The binder in this post, a nanobody, covers a small patch on the cell division protein FtsN from Enterobacterales. Most of that patch is one face of a helix, where two charged side chains flank a greasy strip. Beside it lie a short loop and the edge of a strand, which add another acid and another arginine. The sequence used may be a single domain of the protein.

Target (FtsN): MQPKPQETAKAKPAEKASSQRWMVQCGSFKGTDQAESVRAGLAFEGFESRITTGGGWNRVVIGPYKDRASADSTLKRLRSSGHSSCIPLSVGG

Starting nanobody: QVQLQESGGGLVQAGGSLRLSCAVSGITFSESSFYWYRQAPGKQRELVAIIFSSGSAYYADSAKGRFTISRDNTKNTVYLQMDNLKPEDTAVYYCNAYRRDVRYWGQGTQVTVSS

Predicted starting complex, target first:
Amino acid sequence: MQPKPQETAKAKPAEKASSQRWMVQCGSFKGTDQAESVRAGLAFEGFESRITTGGGWNRVVIGPYKDRASADSTLKRLRSSGHSSCIPLSVGG
Amino acid sequence: QVQLQESGGGLVQAGGSLRLSCAVSGITFSESSFYWYRQAPGKQRELVAIIFSSGSAYYADSAKGRFTISRDNTKNTVYLQMDNLKPEDTAVYYCNAYRRDVRYWGQGTQVTVSS
Repeated sequence: MQPKPQETAKAKPAEKASSQRWMVQCGSFKGTDQAESVRAGLAFEGFESRITTGGGWNRVVIGPYKDRASADSTLKRLRSSGHSSCIPLSVGG
Repeated sequence: QVQLQESGGGLVQAGGSLRLSCAVSGITFSESSFYWYRQAPGKQRELVAIIFSSGSAYYADSAKGRFTISRDNTKNTVYLQMDNLKPEDTAVYYCNAYRRDVRYWGQGTQVTVSS
């Protein structure tokens, strides 16, 4: 019998063994120039981003964030600045 | 050790031009991106221009058509050519380098545009 009852009302903050990280992706492009243009636009609005590459795509990402709430806060700011196509991503784990 | 040394600031009349230089050492210049920021008295620092390691350049709306950022990889130097200067361009201008999630700042150079 595995007695480990689901702890209380909230998931915990203390268990870090499999912590989830979050990112915000603001575009995925085949061309590096398109990704750089988006990264520049983000920089002028005060968002520090980077470009990651994989599978023939250049992705503009912001983060990492320790939880989804932090990523959502950034998404809200991005929407207010006219960057409404950004999406949250769960990474790690 | 990384060093960024700005030069070329000064006093100029409205409509005039200045060329700022930023001499860079202690970092792999060709892999770095460079930024010019400015800060006017009583205002928050603002980003004016970006040049990526690819050579692509981008500008704030206030600078478009008047300012040109460039880089010379043989001299490890970044430039900001500022034409048709206006009194509202008066600020301390800072060179900034970015590489692998680390930023490095210069000490700044004063630009004063009189009417």

Everything said here about structure or binding is computed; none of it has been measured in a lab.

On the target, the helix contributes E36, S37, R39, A40, A43 and F44, the loop E48 and S49, and the strand R50. In the starting design, the binder's CDR2 does most of the work. I50 sits against A40 and F44, F52 covers E36, R39 and A40, and S54 and S56 each hydrogen-bond to E36. Y58 lies over S37, A40 and F44 and hydrogen-bonds to the backbone of S37. Framework residues L47 and A60 add contact with F44, and L47 also reaches A43. From CDR3, Y98 and R103 both engage E48, the latter through a salt bridge. The starting design is the first reference; each new design is compared with the current one.

The first design carries two CDR3 mutations, Y98E and D101L, and its predicted affinity goes up. In the reference, Y98 touches and hydrogen-bonds to the target's E48, while D101 has only slight contact with R50. Now E98 forms a salt bridge with the target's R39, and L101 rests against R50. Swapping a tyrosine for an acid near an arginine plausibly helps, but the two mutations are not separated. This design becomes the reference.

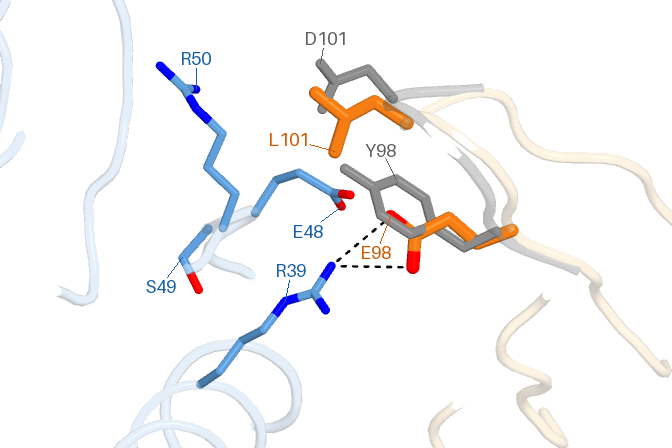
Y98E and D101L near target residues R39, E48, S49 and R50, with the old side chains in gray, the new ones in orange and the target in blue. The close-ups each come from a single predicted structure, whose polar contacts are dashed; the text goes by what most predictions agree on, which may be fewer bonds.

Next come F52I and S56H in CDR2, a pair evaluated as hurting binding badly in the model. F52 had covered the target's E36, R39 and A40; I52 keeps only E36. S56 loses its hydrogen bond to E36, and H56 ends up just grazing D33. The whole pose shifts, and S54 loses its bond to E36 too. Isoleucine is greasy but lacks a flat ring, which may be why it holds less of this surface. The reference stays.

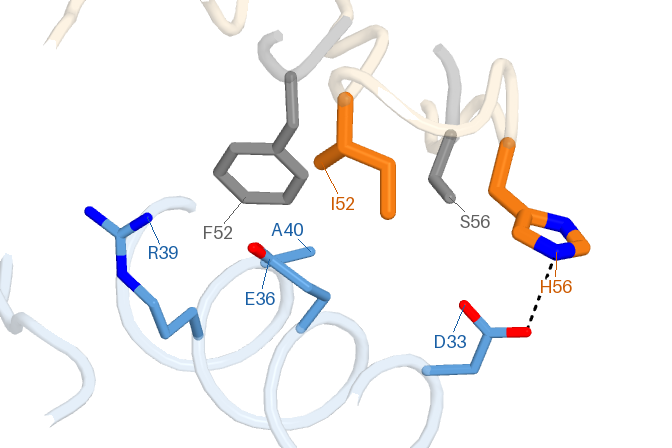
F52I and S56H beside target residues D33, E36, R39 and A40.

If I50V and F52E are made together, the binder is expected to bind the target far worse. I50 sits on the target's A40 and F44, and F52 on E36, R39 and A40. The model finds no binding arrangement it trusts for the new pair, so there are no new contacts to read. One likely problem is that E52 brings a negative charge close to the target's own acid, E36. The reference is unchanged.

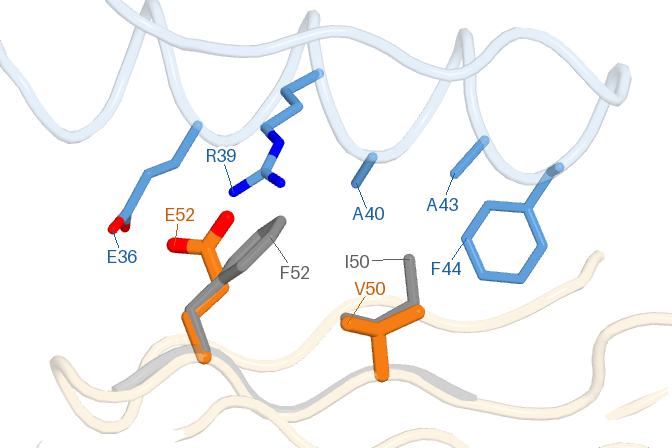
I50V and F52E laid onto the reference's pose, with target residues E36, R39, A40, A43 and F44.

The next design pairs F52R with Y59F, and its predicted affinity drops steeply. F52 is the ring over the target's E36, R39 and A40, whereas Y59 only brushes F44. Again the model offers no reliable pose. Arginine could in principle suit E36, but it also brings positive charge towards R39 and gives up the aromatic ring, a plausible cost. The reference holds.

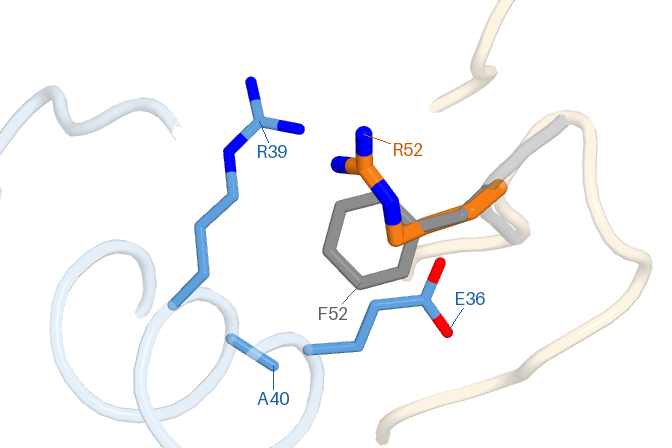
F52R laid onto the reference's pose, with target residues E36, R39 and A40.

F52L is then evaluated with E98Q, and in the prediction the pair hurts binding severely. Leucine replaces the ring that covers the target's E36, R39 and A40, and glutamine replaces the acid paired with R39. No trustworthy pose emerges. Glutamine is neutral, so it cannot form that salt bridge, and this may contribute alongside the lost ring. The reference does not change.

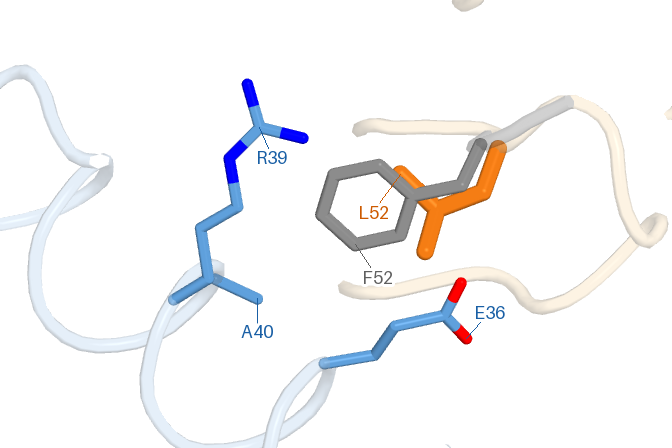
F52L laid onto the reference's pose, with target residues E36, R39 and A40.

If I50H and S54R are introduced, the binder is predicted to bind far worse. I50 lies on the greasy pair A40 and F44 of the target, and S54 hydrogen-bonds to E36. The complex is not modelled with confidence. Histidine is more polar than isoleucine, a probable mismatch for that greasy spot. Why an arginine near E36 does not compensate is not something the contacts explain. The reference remains.

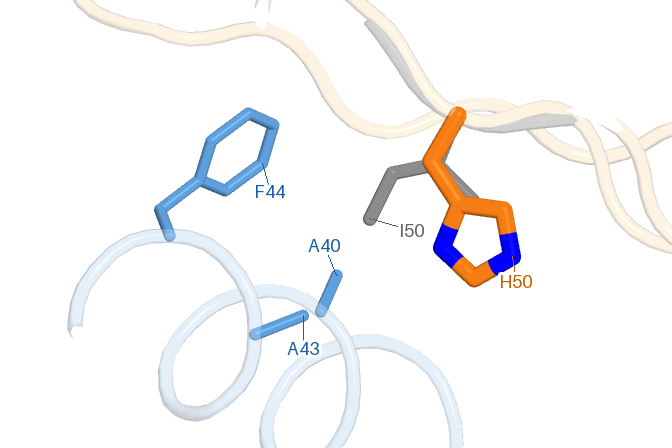
I50H laid onto the reference's pose, with target residues A40, A43 and F44.

Now F52N joins E98Q, and predicted affinity falls heavily. The positions are familiar: F52 spreads over the target's E36, R39 and A40, and E98 pairs with R39. The model cannot place this version dependably. Asparagine is small and polar, so it probably cannot replace the broad contact of phenylalanine, but E98Q is present as well and the blame cannot be divided. The reference carries on.

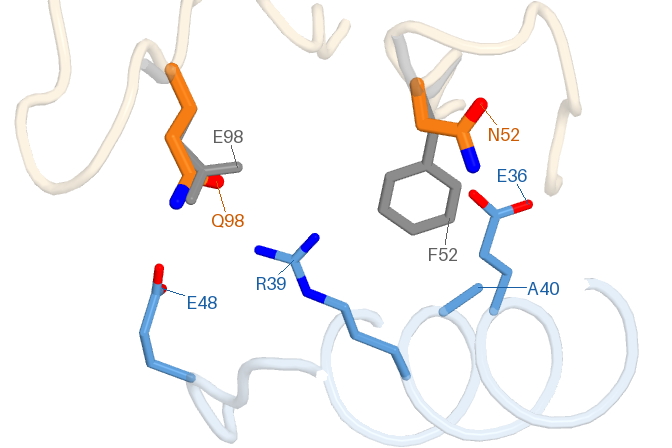
F52N and E98Q laid onto the reference's pose, with target residues E36, R39, A40 and E48.

Y35D in CDR1 and Y59K in CDR2 are evaluated together, and the model has them hurting binding strongly. Y35 makes only light contact with the target's R39, and D35 turns that into a salt bridge. K59 still just grazes F44, as Y59 did. However, the pose shifts and the binder's Y58 comes away from F44. The new charge pair apparently does not repay what the rearrangement costs. The reference is kept.

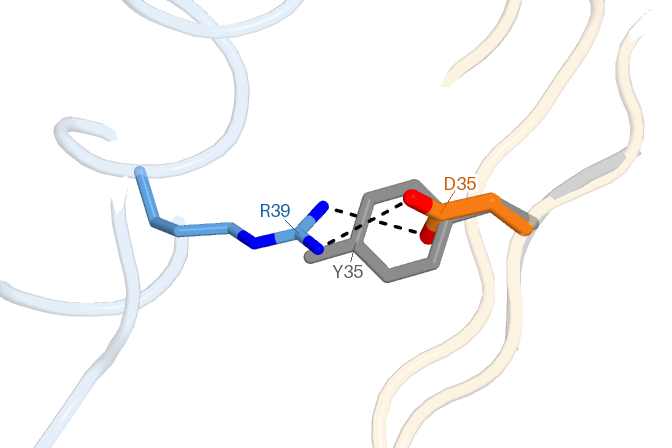
Y35D near target residue R39, with the old binder laid onto the new pose.

If I50P and Y58W are made, the binder should bind the target worse, though the predicted loss is less drastic than in the preceding designs. P50 keeps contact with the target's F44 but loses A40. W58 holds S37 and A40 and gains E36, but gives up F44. Both changes thin out the cover over the greasy strip, which may account for the loss. The reference stands.

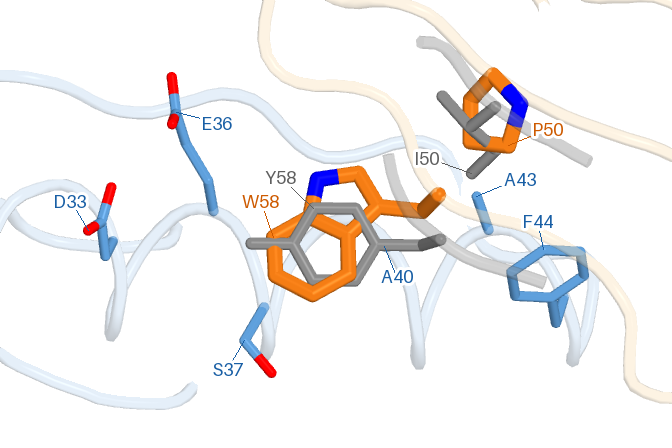
I50P and Y58W with target residues D33, E36, S37, A40, A43 and F44.

Y35S and I50T form the next pair, and predicted affinity is far down. Y35 lightly touches the target's R39, and I50 fills the space against A40 and F44. No pose can be relied on for the mutant. Threonine is more polar than isoleucine, so it is likely a poorer partner for alanine and phenylalanine. Y35S may add to the damage. The reference is not replaced.

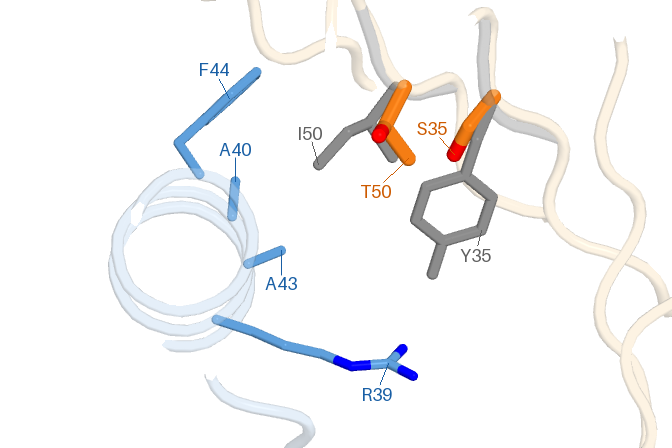
Y35S and I50T laid onto the reference's pose, with target residues R39, A40, A43 and F44.

F52Y and S56E are evaluated next, and by the model's estimate they neither help nor hurt binding. Y52 keeps all of the old cover on the target's E36, R39 and A40, and its side chain adds a hydrogen bond to the backbone of A40. S56, by contrast, gives up its hydrogen bond to E36, and E56 is left with only marginal contact there, acid facing acid. The gain and the loss may cancel. With no improvement, the reference stays.

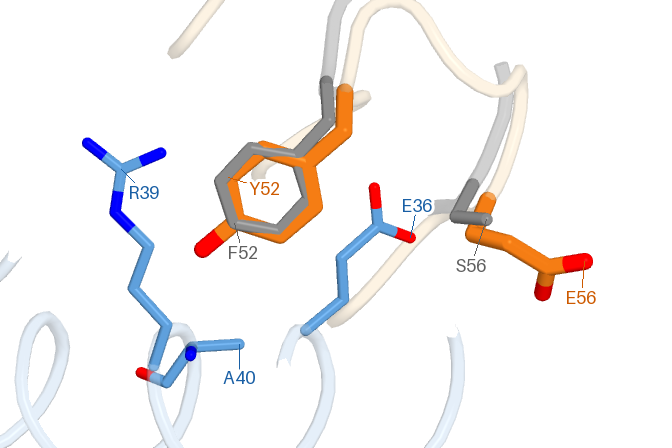
F52Y and S56E beside target residues E36, R39 and A40.

If I50Y and Y59M are made, the binder is predicted to bind far worse. I50 sits on the target's A40 and F44, while Y59 has little contact, only a touch on F44. The model does not commit to a pose. Tyrosine is much larger than isoleucine, and position 50 may lack the room for it. The reference is retained.

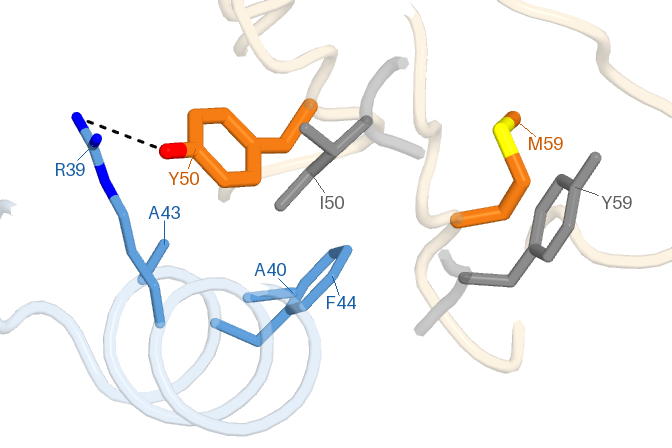
I50Y and Y59M with target residues R39, A40, A43 and F44.

F52K and R103Y come as a pair, with predicted affinity sharply lower. F52 covers the target's E36, R39 and A40, and R103 holds E48 in a salt bridge. The new complex has no dependable model. Lysine lacks a ring, and tyrosine lacks the positive charge that pairs with E48, so either change could be costly. The reference is still the one to beat.

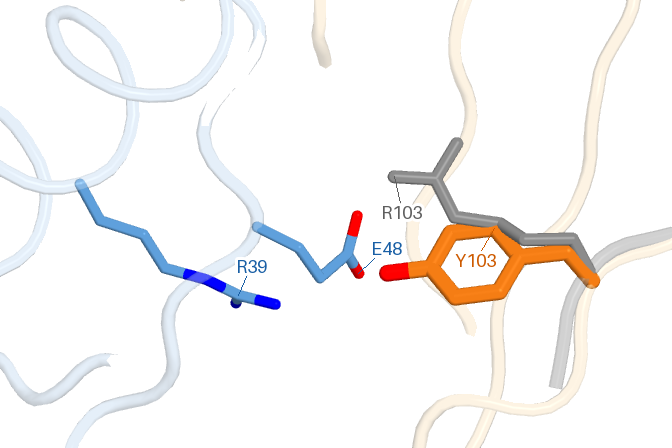
R103Y laid onto the reference's pose, with target residues R39 and E48.

Y35L is evaluated with E98D, and the prediction is that they hurt binding greatly. Y35 has slight contact with the target's R39, and E98 forms a salt bridge with the same residue. The modelled pose is too uncertain to interpret. Aspartate keeps the negative charge but is shorter, so it may not reach R39 as well; Y35L could matter equally. The reference is unaltered.

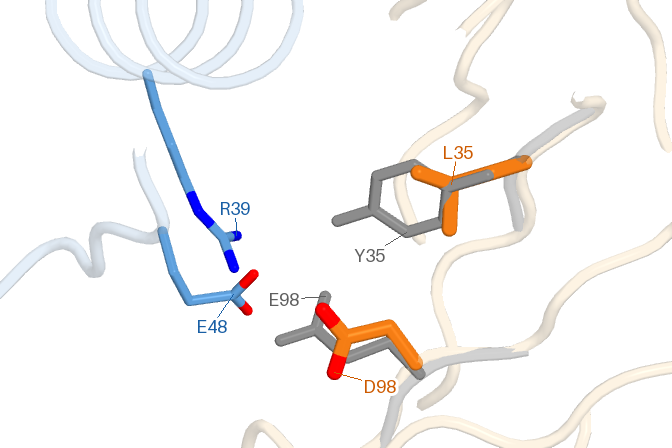
Y35L and E98D laid onto the reference's pose, with target residues R39 and E48.

If I50Y is combined with R103H, the binder is expected to bind much worse. Yet the contacts look rich. Y50 keeps the target's A40 and F44, adds A43 and hydrogen-bonds to R39. H103 exchanges the salt bridge with E48 for a hydrogen bond and direct contact with the same residue. Nothing in that list explains the drop, a reminder that more contacts need not mean a better prediction. The reference stays put.

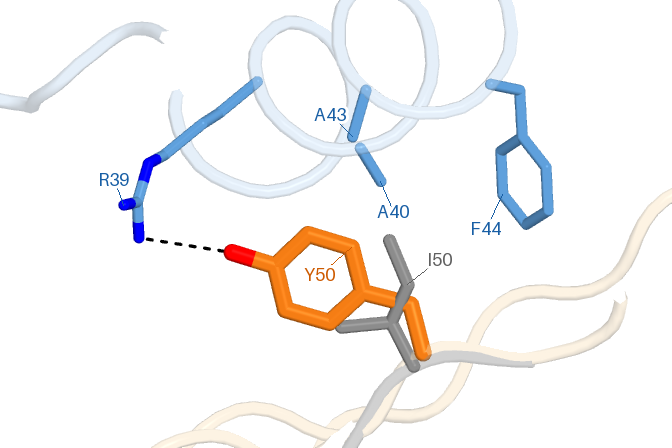
I50Y with target residues R39, A40, A43 and F44.

F52E and Y58K make up the next design, and its predicted affinity is far lower. Two neighbouring aromatic residues go at once: F52 from the target's E36, R39 and A40, and Y58 from S37, A40 and F44. No credible pose results. Charged side chains are probably poor company for A40 and F44, and E52 again sits near the acid E36. The reference persists.

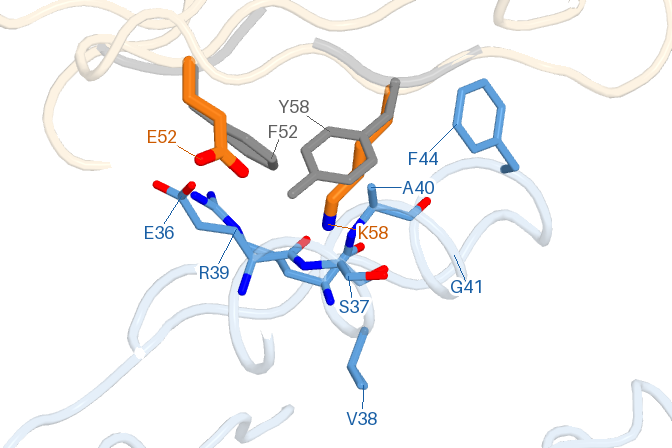
F52E and Y58K laid onto the reference's pose, with target residues E36, S37, V38, R39, A40, G41 and F44.

I50L and Y59S are evaluated together, and the computed verdict is that they neither help nor hurt binding. L50 rests on the target's A40 and F44 just as I50 does, and S59 keeps the same faint contact with F44 that Y59 has. Leucine matches isoleucine in size and greasiness, which fits the level result. The reference is not updated.

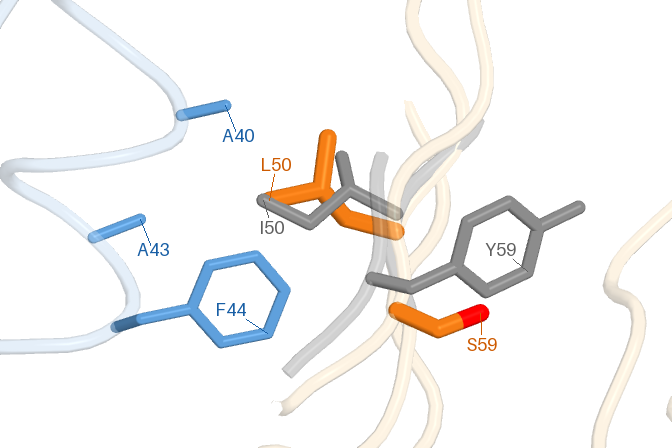
I50L and Y59S with target residues A40, A43 and F44.

If F52W and Y58L are made, the binder is predicted to bind far worse. F52 lies over the target's E36, R39 and A40, and Y58 over S37, A40 and F44. The model gives no pose worth trusting. Tryptophan is aromatic but bulkier than phenylalanine, and leucine removes the ring at 58; either might be at fault. The reference keeps its place.

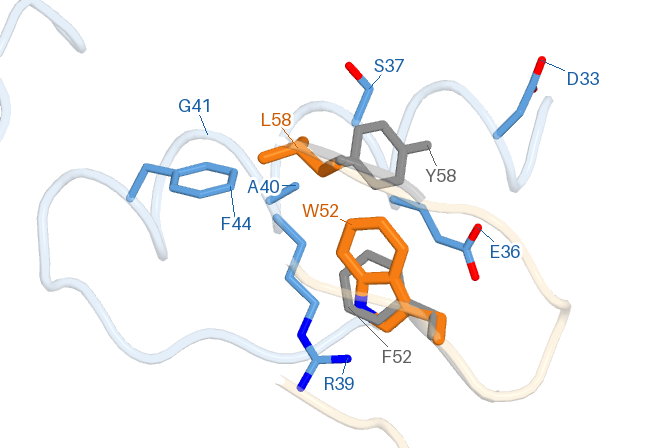
F52W and Y58L laid onto the reference's pose, with target residues D33, E36, S37, R39, A40, G41 and F44.

Y58F and R103H are then combined, and predicted affinity goes up. F58 keeps the target's S37, A40 and F44 and gains E36. The hydrogen bond from Y58 to the backbone of S37, seen in the starting design, is already absent from the reference, so losing the hydroxyl gives up no listed contact. H103 trades its salt bridge with E48 for a hydrogen bond and closer packing. A greasier ring over A40 and F44 may help, though the pair is not split. This design becomes the reference.

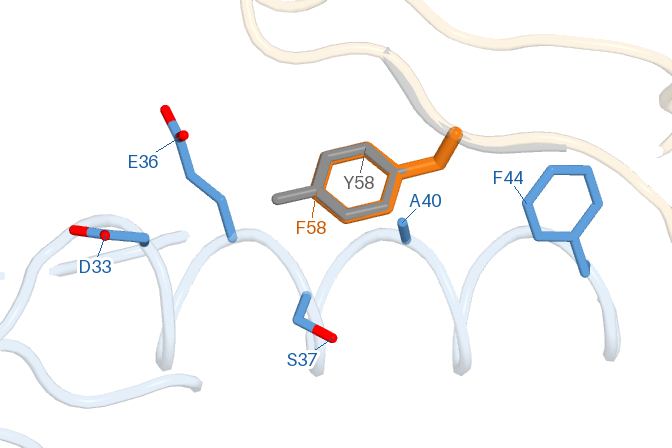
Y58F with target residues D33, E36, S37, A40 and F44.

That design is the best overall, and it is predicted to bind far better than the starting one. It carries Y98E, D101L, Y58F and R103H.

Final nanobody: QVQLQESGGGLVQAGGSLRLSCAVSGITFSESSFYWYRQAPGKQRELVAIIFSSGSAFYADSAKGRFTISRDNTKNTVYLQMDNLKPEDTAVYYCNAERRLVHYWGQGTQVTVSS

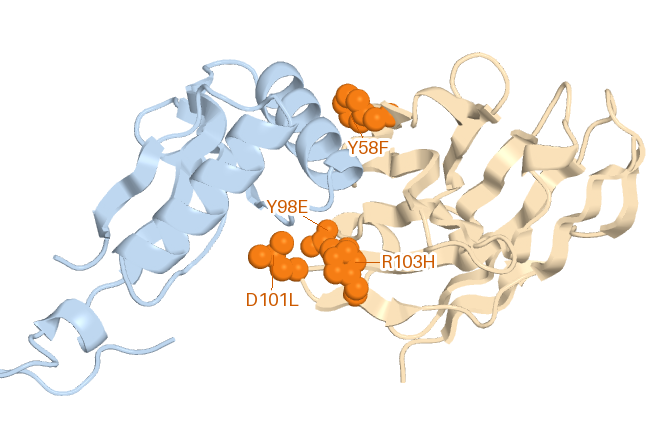
The whole final complex, with the target in pale blue, the binder in pale orange and the side chains that differ from the start as orange spheres.

What does this target want from a binder? The predictions favor a flat aromatic at position 52, against E36, R39 and A40. Phenylalanine serves, and tyrosine holds level alongside S56E. Aliphatic, charged and amide replacements all fare far worse, as does tryptophan, though always with a second mutation present. Position 50 favors a mid-sized greasy side chain, isoleucine or leucine, against A40 and F44. Valine, threonine, histidine, proline and tyrosine all appear in losing pairs.

Position 58 favors a phenylalanine or tyrosine ring over the same strip. In CDR3, the predictions favor glutamate at 98 facing R39, leucine at 101 near R50, and a partner for E48 at 103, where both arginine and histidine appear in good designs. S54 and S56 are worth keeping for their hydrogen bonds to E36, though S56E is tolerated beside F52Y. Y35 is best left alone, since every pair that changes it does badly, while Y59 can become serine when paired with I50L.

Above all, the predictions advise against putting an acid near E36 or trading away the greasy and aromatic cover on A40 and F44 for charge. Because the mutations come in pairs, most of these lessons are leanings rather than proofs.